Fitting a nanobody to N-formylglutamate amidohydrolase

This site on N-formylglutamate amidohydrolase from Rhodobacterales mixes nonpolar patches with acidic and basic side chains. A binder must cover the patches without stranding a charge away from water or a partner. The structures and effects described here are plausible but untested predictions of a structural model.

Target sequence: MEQTPLPPLLGPTEGPPVEILGEGGSGIVLACEHASHTVPEALDGLGLAEADRTSHAAWDPGARALGLALSARLDAPLVAARFSRLVHDCNRPDGADDAMPEQVERITVPGNRAITPPARAARIAALAQPFHAALSDQLDAAGPEAVLVTIHSFTPVWHGTPRDTQIGFLHDADDRLVKAMAKAPGLSLPVAINSPYGPQDGVTHTLIRHALPRGALNVMVEIRNDLLADATGIAAIADELTRALTHGLAACGHAAMACKEGRT

Starting nanobody sequence: QVQLVESGGGLVQAGGSLRLSCAASGSIDGLSLYGWYRQAPGKQRELVAAITFDDFTFYADSVKGRFTISRDNAKNTVYLQMNSLKPGDTAVYYCNLDLETLLRLDDYWGQGTQVTVSS

Modelled complex:
């Protein structure tokens, strides 16, 4: 019996394209679209040298570990992509040109040159669709007060230019939660709104896709990755974000969080 | 390089208990996430339990209240205590370790240990 002309994108031991950890009662759902630099074996590293294949071009270093720390603190599931954004960036529309980039900064991605239509469809079906289905299911299970928090990191230097932002709260059209989080008392690190990126950079796809149609409170968090280098740094950032989220959600009238913050 | 060796599997009657161990050898540098996965014949591999670098634990719904994951950092060993076993728990159980640094995320798997629960 003839099968597809391409081998299956994911081998039998590579597991599902998305991981879900934690099961929360808070109504918060965490997402990490850039959690891993892993390239499916069938794609032969996209033709990249190891240094490029494991660089910030391929994933958000520290973001997954931060997402796990937040999952524990917030009683929230984490939905994390298990394969590199270079194969298909789940924070871009399915099959978009910049979801399978041929170049990132100074890095050329040879395995993304001249991708055939069947190969593009295989990446969408294997990676993007399962990620967004899993995230949609978790948001549905969280109920009518679902909250979407996406977790990202960024490099301190981009195109040769240092970036001073340490913690960014990013939003698209809905800034309710971000504005409230930015007012949280007792934060020890400065936060910036829509920095180092904003919606004009095309980086808010997951928020647009999942939070806006639901009217769900939402935020995309960007942390400079040097702050996520070890367990101490991750715990400190997770504590800061938990404080900001708890305050912000209560200020936005989120029923579970409003009760917790107002009670003693 | 890290190697994971599981032990403690076997045949047990329904309602019984087993304790799985996973010994990690090699350099364990970075933020660890240990996991136990299982795979029954004809099924996909599924997460059973995980323990983070912060000692927070996660469990599949099907095992909550019956299974407990723990670790001993001095021995680089993770355990899965499995109580009130059911025939549906029959599977090969795999130990997994994810190690994360800012430079890379490495993923290691053991060879698996069989657990068979007879009715």
């Amino acid at each position: 019996m003839e099968q597809t002309p391409l081998p299956p994108l994911l081998g039998p031991t590579e597991g599902p394209p998305v991981e879900i950890l934690g099961e929360g009662g808070s109504g918060i759902v965490l997402a990490c679209e850039h959690a891993s630099h892993t390239v499916p074996e069938a794609l032969d590293g996209l033709g990249l040298a190891e240094a490029d294949r494991t660089s910030h071009a391929a994933w958000d270093p520290g973001a997954r570990a931060l997402g796990l720390a937040l999952s524990a603190r917030l009683d929230a599931p984490l939905v994390a992509a298990r394969f590199s954004r270079l194969v298909h960036d789940c924070n871009r529309p399915d099959g978009a040109d910049d979801a399978m980039p041929e170049q990132v900064e100074r890095i050329t991605v040879p395995g993304n040159r001249a991708i055939t239509p069947p190969a593009r469809a295989a990446r969408i079906a294997a990676l993007a669709q399962p990620f967004h289905a899993a995230l949609s299911d978790q948001l549905d299970a969280a109920g009518p007060e679902a909250v979407l928090v996406t977790i990202h990191s960024f490099t301190p230097v981009w195109h040769g230019t240092p970036r001073d932002t340490q913690i960014g709260f990013l939003h698209d059209a809905d800034d309710r939660l971000v504005k409230a989080m930015a007012k949280a008392p007792g934060l020890s690190l400065p936060v910036a709104i829509n920095s180092p990126y904003g919606p004009q950079d095309g980086v808010t796809h997951t928020l647009i896709r999942h939070a806006l149609p639901r009217g769900a409170l939402n935020v995309m968090v960007e942390i400079r990755n040097d702050l996520l280098a070890d367990a101490t740094g991750i715990a400190a950032i997770a504590d800061e974000l938990t404080r900001a989220l708890t305050h912000g959600l209560a200020a936005c009238g989120h029923a579970a969080m409003a009760c917790k913050e107002g009670r003693t | 390089q890290v190697q994971l060796v599981e032990s403690g599997g076997g045949l047990v009657q329904a309602g019984g208990s087993l304790r799985l161990s996973c010994a990690a050898s090699g350099s364990i540098d970075g933020l660890s996430l240990y996991g136990w996965y299982r795979q029954a014949p004809g099924k996909q591999r599924e997460l059973v339990a995980a323990i983070t670098f912060d000692d927070f634990t996660f469990y599949a719904d099907s095992v909550k209240g019956r299974f407990t994951i723990s670790r001993d950092n001095a021995k680089n060993t993770v355990y899965l205590q499995m109580n009130s076993l059911k025939p549906g728990d029959t599977a090969v159980y795999y130990c997994n370790l994810d190690l994360e640094t800012l430079l890379r995320l490495d993923d290691y798997w053991g060879q698996g240990t069989q657990v068979t629960v007879s009715s």

Numbering is sequential along each chain, rather than by an antibody scheme. The nanobody's CDR1 and CDR2 lie against target helices, while CDR3 reaches the region around the target's Trp59 and Arg64.

The first mutant, D98Y in CDR3, is predicted to bind about as well as the starting design. Asp98 forms a salt bridge with the target's Arg64, whereas tyrosine packs against that arginine, perhaps compensating for the lost charge pair. The substitution is not kept.

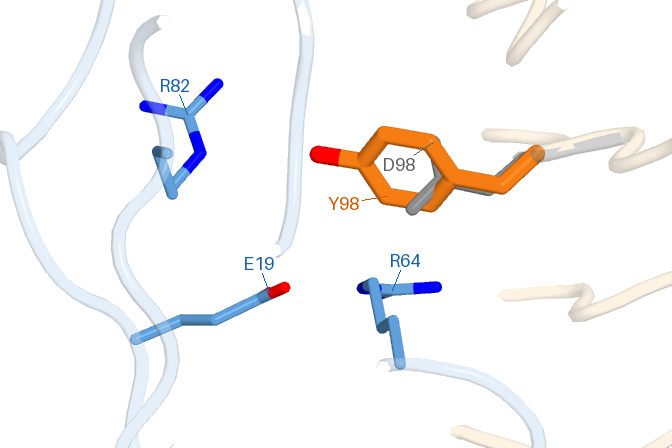
D98Y near the target's Glu19, Arg64 and Arg82, with the old side chain gray, the new one orange and target residues blue. Throughout, dashed lines are the polar contacts of just the one model drawn; the text follows the consensus of the predictions, so the two can differ.

The pair F58Y and E100D is predicted to reduce affinity. In CDR2, Tyr58 retains the phenylalanine's contact with target Leu21 and Gly22 but loses Ser71. In CDR3, Glu100 packs on the target's Trp59 and hydrogen-bonds to its Gly62 backbone, while the shorter aspartate only grazes them. Lost reach is a plausible cause, although the substitutions are not tested separately.

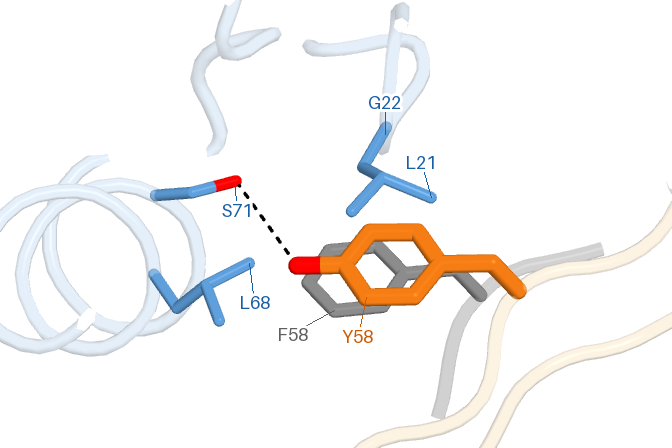
F58Y beside target Leu21, Gly22, Leu68 and Ser71.

For L105R in CDR3, the model gives greatly improved binding. Leucine rests against the target's Ser36 and Trp59, and its backbone hydrogen-bonds to His37. Arginine keeps the Trp59 and His37 contacts, and adds a salt bridge to target Glu19 and a hydrogen bond to the Ala35 backbone. It also packs against Arg64, so these gains apparently outweigh the nearby like charge. This mutant becomes the best design so far.

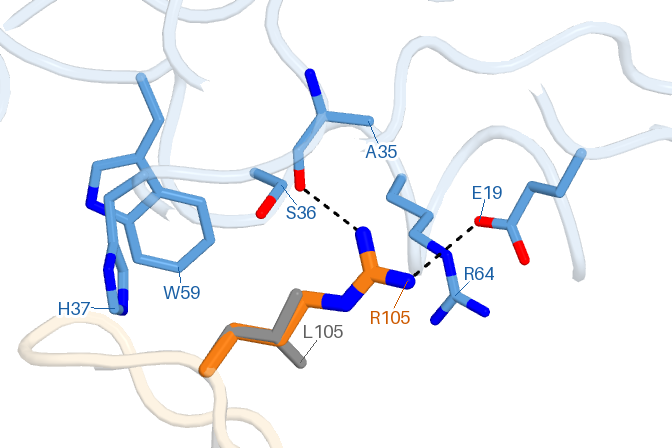
L105R among target Glu19, Ala35, His37, Trp59 and Arg64.

Combining F53M with T101L greatly weakens the predicted interaction. The binder's Phe53 lies on a nonpolar patch of target Ala65, Ala231 and Ile234, and its Thr101 only brushes Trp59. The mutant has no reliable modelled pose, so the loss cannot be traced to either the missing ring or the larger leucine.

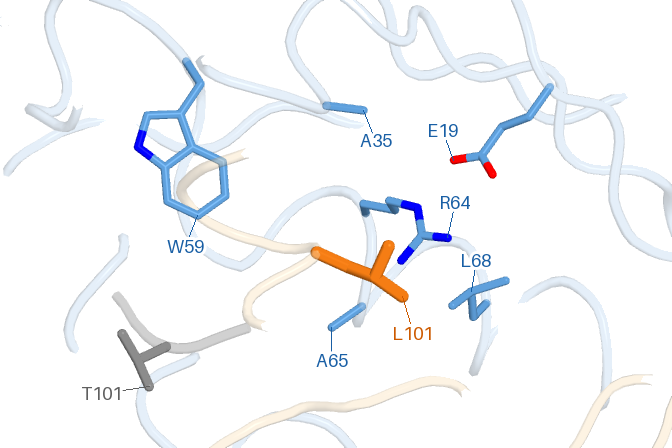
T101L laid onto the earlier design's pose, near target Trp59, Arg64, Ala65 and Leu68.

With T101W and R105H, computed target engagement falls far below that of the best design so far. No convincing complex forms. Histidine is shorter than arginine and mostly uncharged, so it is unlikely to keep the bridge to target Glu19, while tryptophan adds considerable bulk. Either could be responsible.

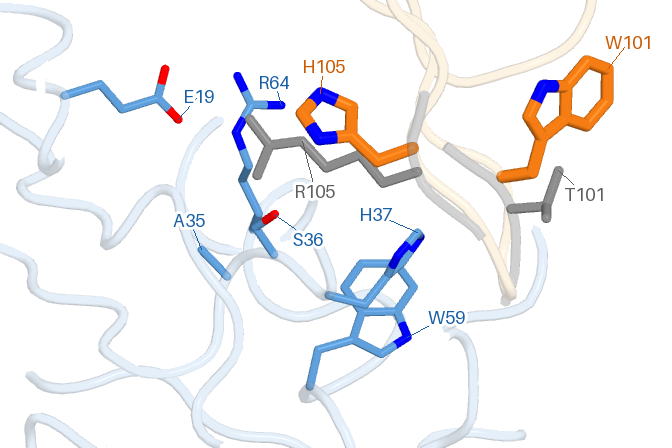
R105H and T101W, with target Glu19, Ala35, His37, Trp59 and Arg64.

The mutant carrying F53G and E100Y behaves in the model as a severely compromised binder. Glycine removes the side chain covering the target's nonpolar patch, and tyrosine replaces the carboxylate suited to its Gly62 backbone. The placement is too uncertain to apportion the damage.

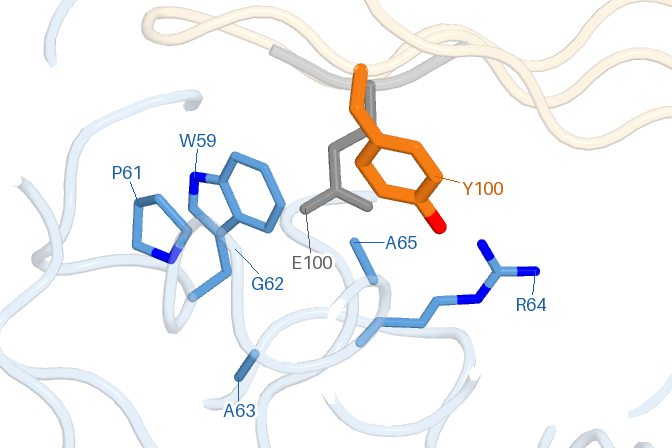
E100Y laid onto the earlier design's pose, near target Trp59, Pro61 and Gly62.

T101W alone is predicted to be strongly affinity-reducing. It too leaves the binder without a dependable pose, so tryptophan is enough to account for the earlier loss with R105H. Threonine's faint contact with target Trp59 evidently does not imply room for a large ring.

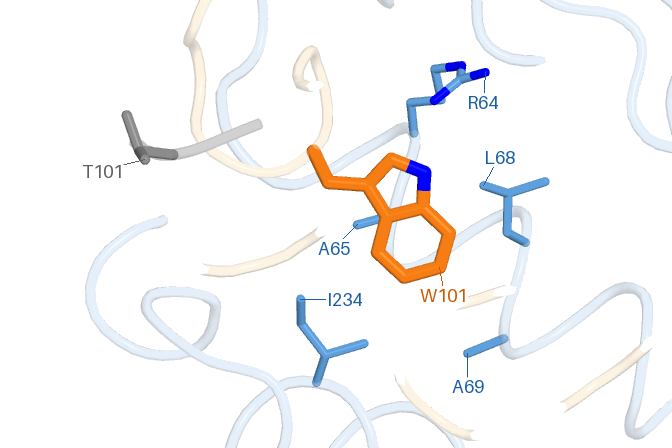
T101W laid onto the earlier design's pose, near target Arg64, Ala65 and Leu68.

The model reports impaired binding for F53I. Where phenylalanine spans target Ala65, Ala231 and Ile234, isoleucine only skims Ala231. Both side chains are hydrophobic, which suggests that the ring's reach and broad face matter.

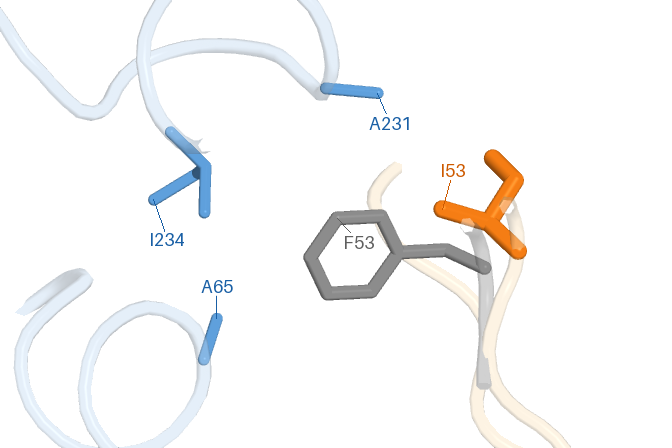
F53I opposite target Ala65, Ala231 and Ile234.

R104Q in CDR3 is expected to weaken the interaction. Glutamine preserves the arginine's packing against target His37 and Thr54 but cannot form its salt bridge with Glu50. That comparison points to the positive charge as the useful feature.

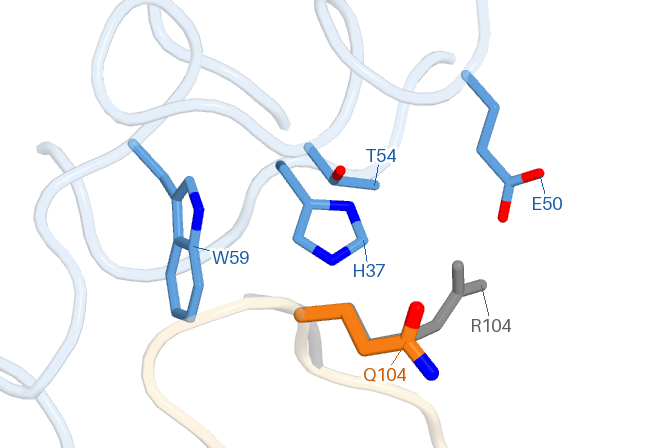
R104Q beside target His37, Glu50 and Thr54.

The effect of T52V in CDR2 is a large drop in predicted binding. Threonine makes only marginal contact with target Leu68, and valine actually packs against it, so the contacts do not explain the result. The lost hydroxyl may help shape the binder's loop, but this is conjecture.

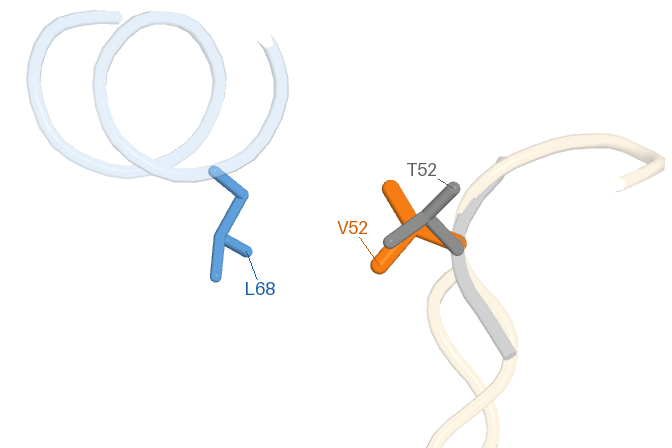
T52V next to target Leu68.

Mutant L33V, in CDR1, is modelled as roughly equivalent to the best design so far. Leucine lightly touches target Leu21, Arg64 and Leu68, and valine still brushes the last two. There seems to be little packing to lose, and leucine is retained.

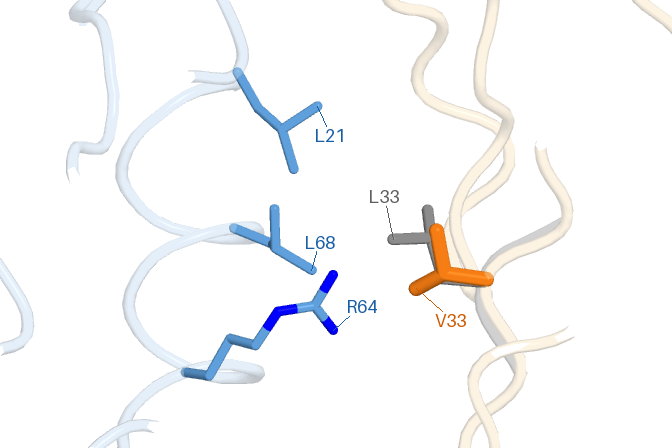
L33V near target Leu21, Arg64 and Leu68.

F53R lowers the computed affinity. Arginine makes no lasting contact with the target, as might be expected of a charge offered to alanines and an isoleucine. A new salt bridge between binder Asp107 and target Arg82 does not make up the difference.

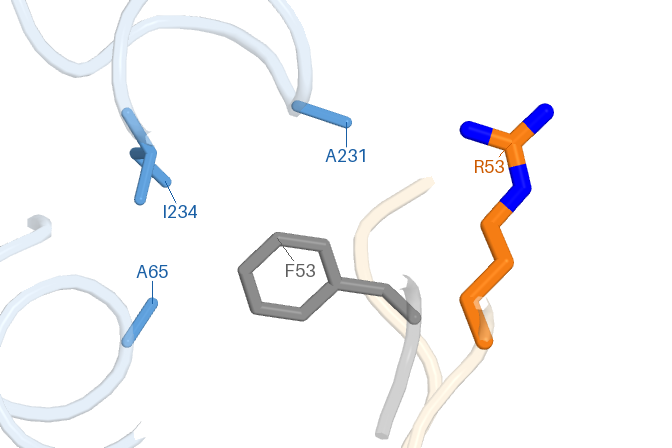
F53R opposite target Ala65, Ala231 and Ile234.

For R105K, the prediction is poorer binding. Lysine keeps the backbone hydrogen bond to target His37 and the packing on Trp59 and Arg64, but loses the bonds to Glu19 and Ala35 while its charge stays near Arg64. Positive charge alone appears insufficient without arginine's length and forked hydrogen-bonding tip.

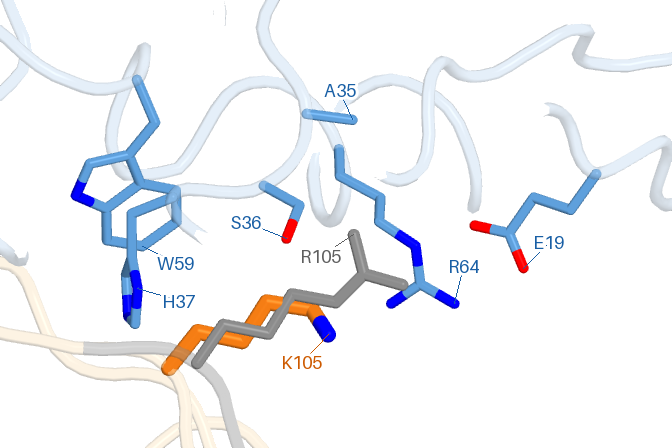
R105K among target Glu19, Ala35, His37, Trp59 and Arg64.

Together, L33N and R105S greatly weaken the modelled interaction. Asparagine, like valine, only grazes target Arg64 and Leu68. Serine retains the His37 and Trp59 contacts but gives up Glu19, Ala35 and Arg64. This loss agrees with the lysine result, though a polar residue at binder position 33 may carry its own cost.

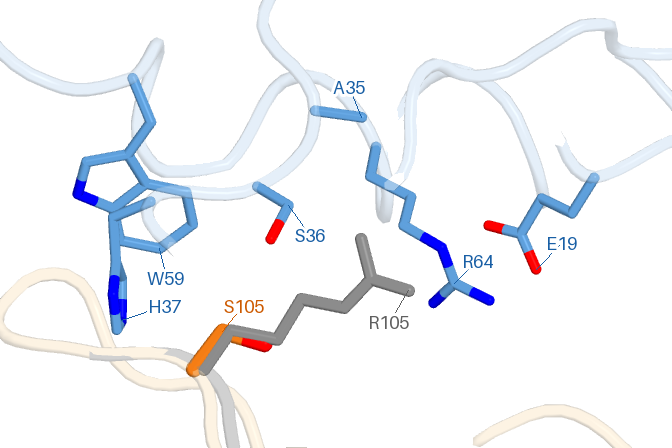
R105S among target Glu19, Ala35, His37, Trp59 and Arg64.

Pairing E100F with R105H leaves predicted engagement far below that of the best design so far. The model cannot place this mutant reliably. Phenylalanine has no side-chain acceptor for the target's Gly62 backbone, and histidine probably falls short of Glu19, but their effects cannot be separated.

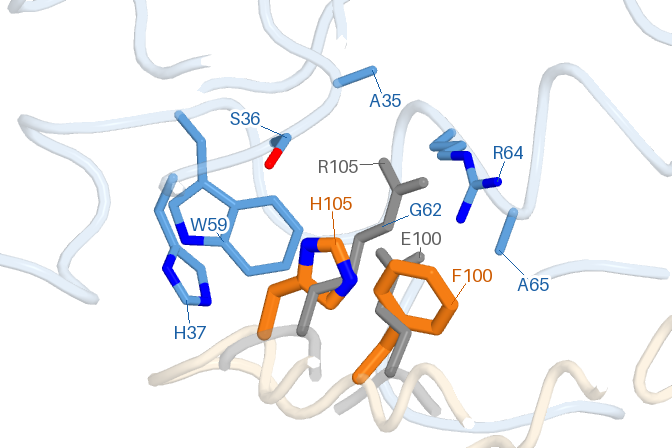
R105H and E100F, with target Ala35, His37, Trp59, Gly62 and Arg64.

The mutant with T52I and L102R is predicted to be a much poorer binder, and it has no trustworthy pose. Isoleucine removes the same hydroxyl that valine did. Arginine puts a charge where the binder's Leu102 packs against target Pro61, Asn225 and Ala229. Either change could disturb the fit.

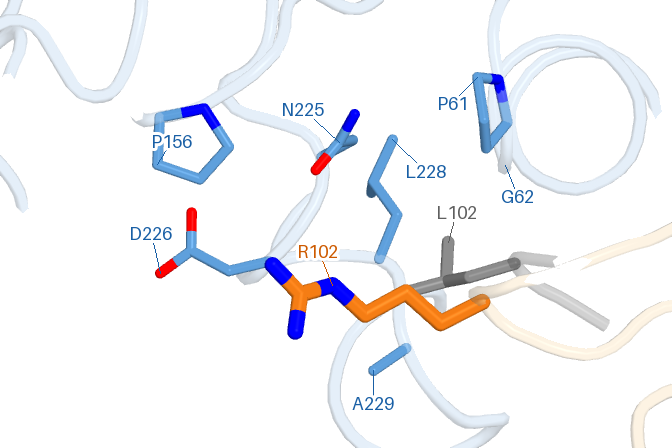
L102R near target Pro61, Asn225, Leu228 and Ala229.

The pair F58Y and L103E is predicted to enhance affinity. In the best design so far, Phe58 packs only on target Gly22, whereas tyrosine also reaches Leu21 and hydrogen-bonds to Ser71. Glu103 loses the leucine's backbone hydrogen bond to target Thr54 and just brushes Thr54 and Trp59. The tyrosine's contacts offer an explanation, but it made no such hydrogen bond when paired with E100D, and neither substitution is tested alone. Both are carried forward.

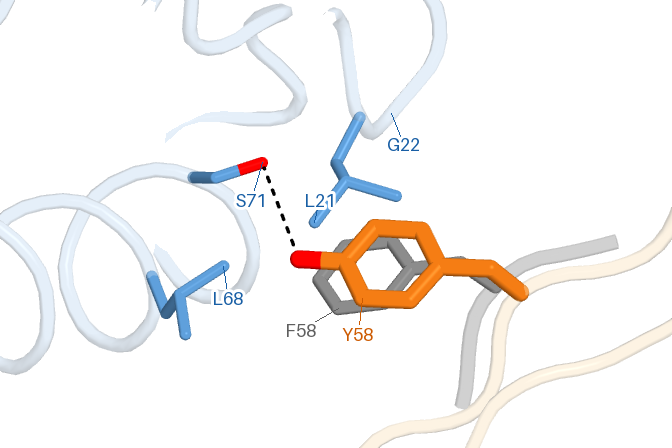
F58Y beside target Leu21, Gly22, Leu68 and Ser71.

The best design overall therefore carries F58Y, L103E and L105R. Its interface is modelled with confidence, and it is predicted to bind far better than the starting nanobody.

Final sequence: QVQLVESGGGLVQAGGSLRLSCAASGSIDGLSLYGWYRQAPGKQRELVAAITFDDFTYYADSVKGRFTISRDNAKNTVYLQMNSLKPGDTAVYYCNLDLETLERRDDYWGQGTQVTVSS

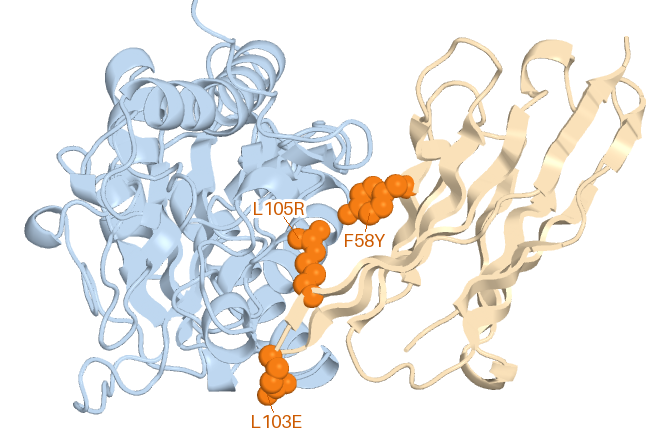
The final complex, with the target pale blue, the binder pale orange and the side chains changed by F58Y, L103E and L105R as orange spheres.

The predictions favor a binder that matches this target in both reach and charge. The clearest preference is for arginine at binder position 105, reaching target Glu19 and the Ala35 backbone. Arg104 supplies a positive partner for target Glu50, and Phe53 a broad nonpolar face for Ala65, Ala231 and Ile234. More tentatively, the model favors Glu100 for the target's Trp59 and Gly62, Leu102 for its Pro61 and Ala229, and Tyr58, accompanied by Glu103, for its Ser71. Binder position 98 tolerates aspartate or tyrosine, and position 33 leucine or valine. The predictions argue against shortening the side chain at 105, neutralizing 104, removing the ring at 53, adding bulk at 101, or replacing Thr52 with a nonpolar residue.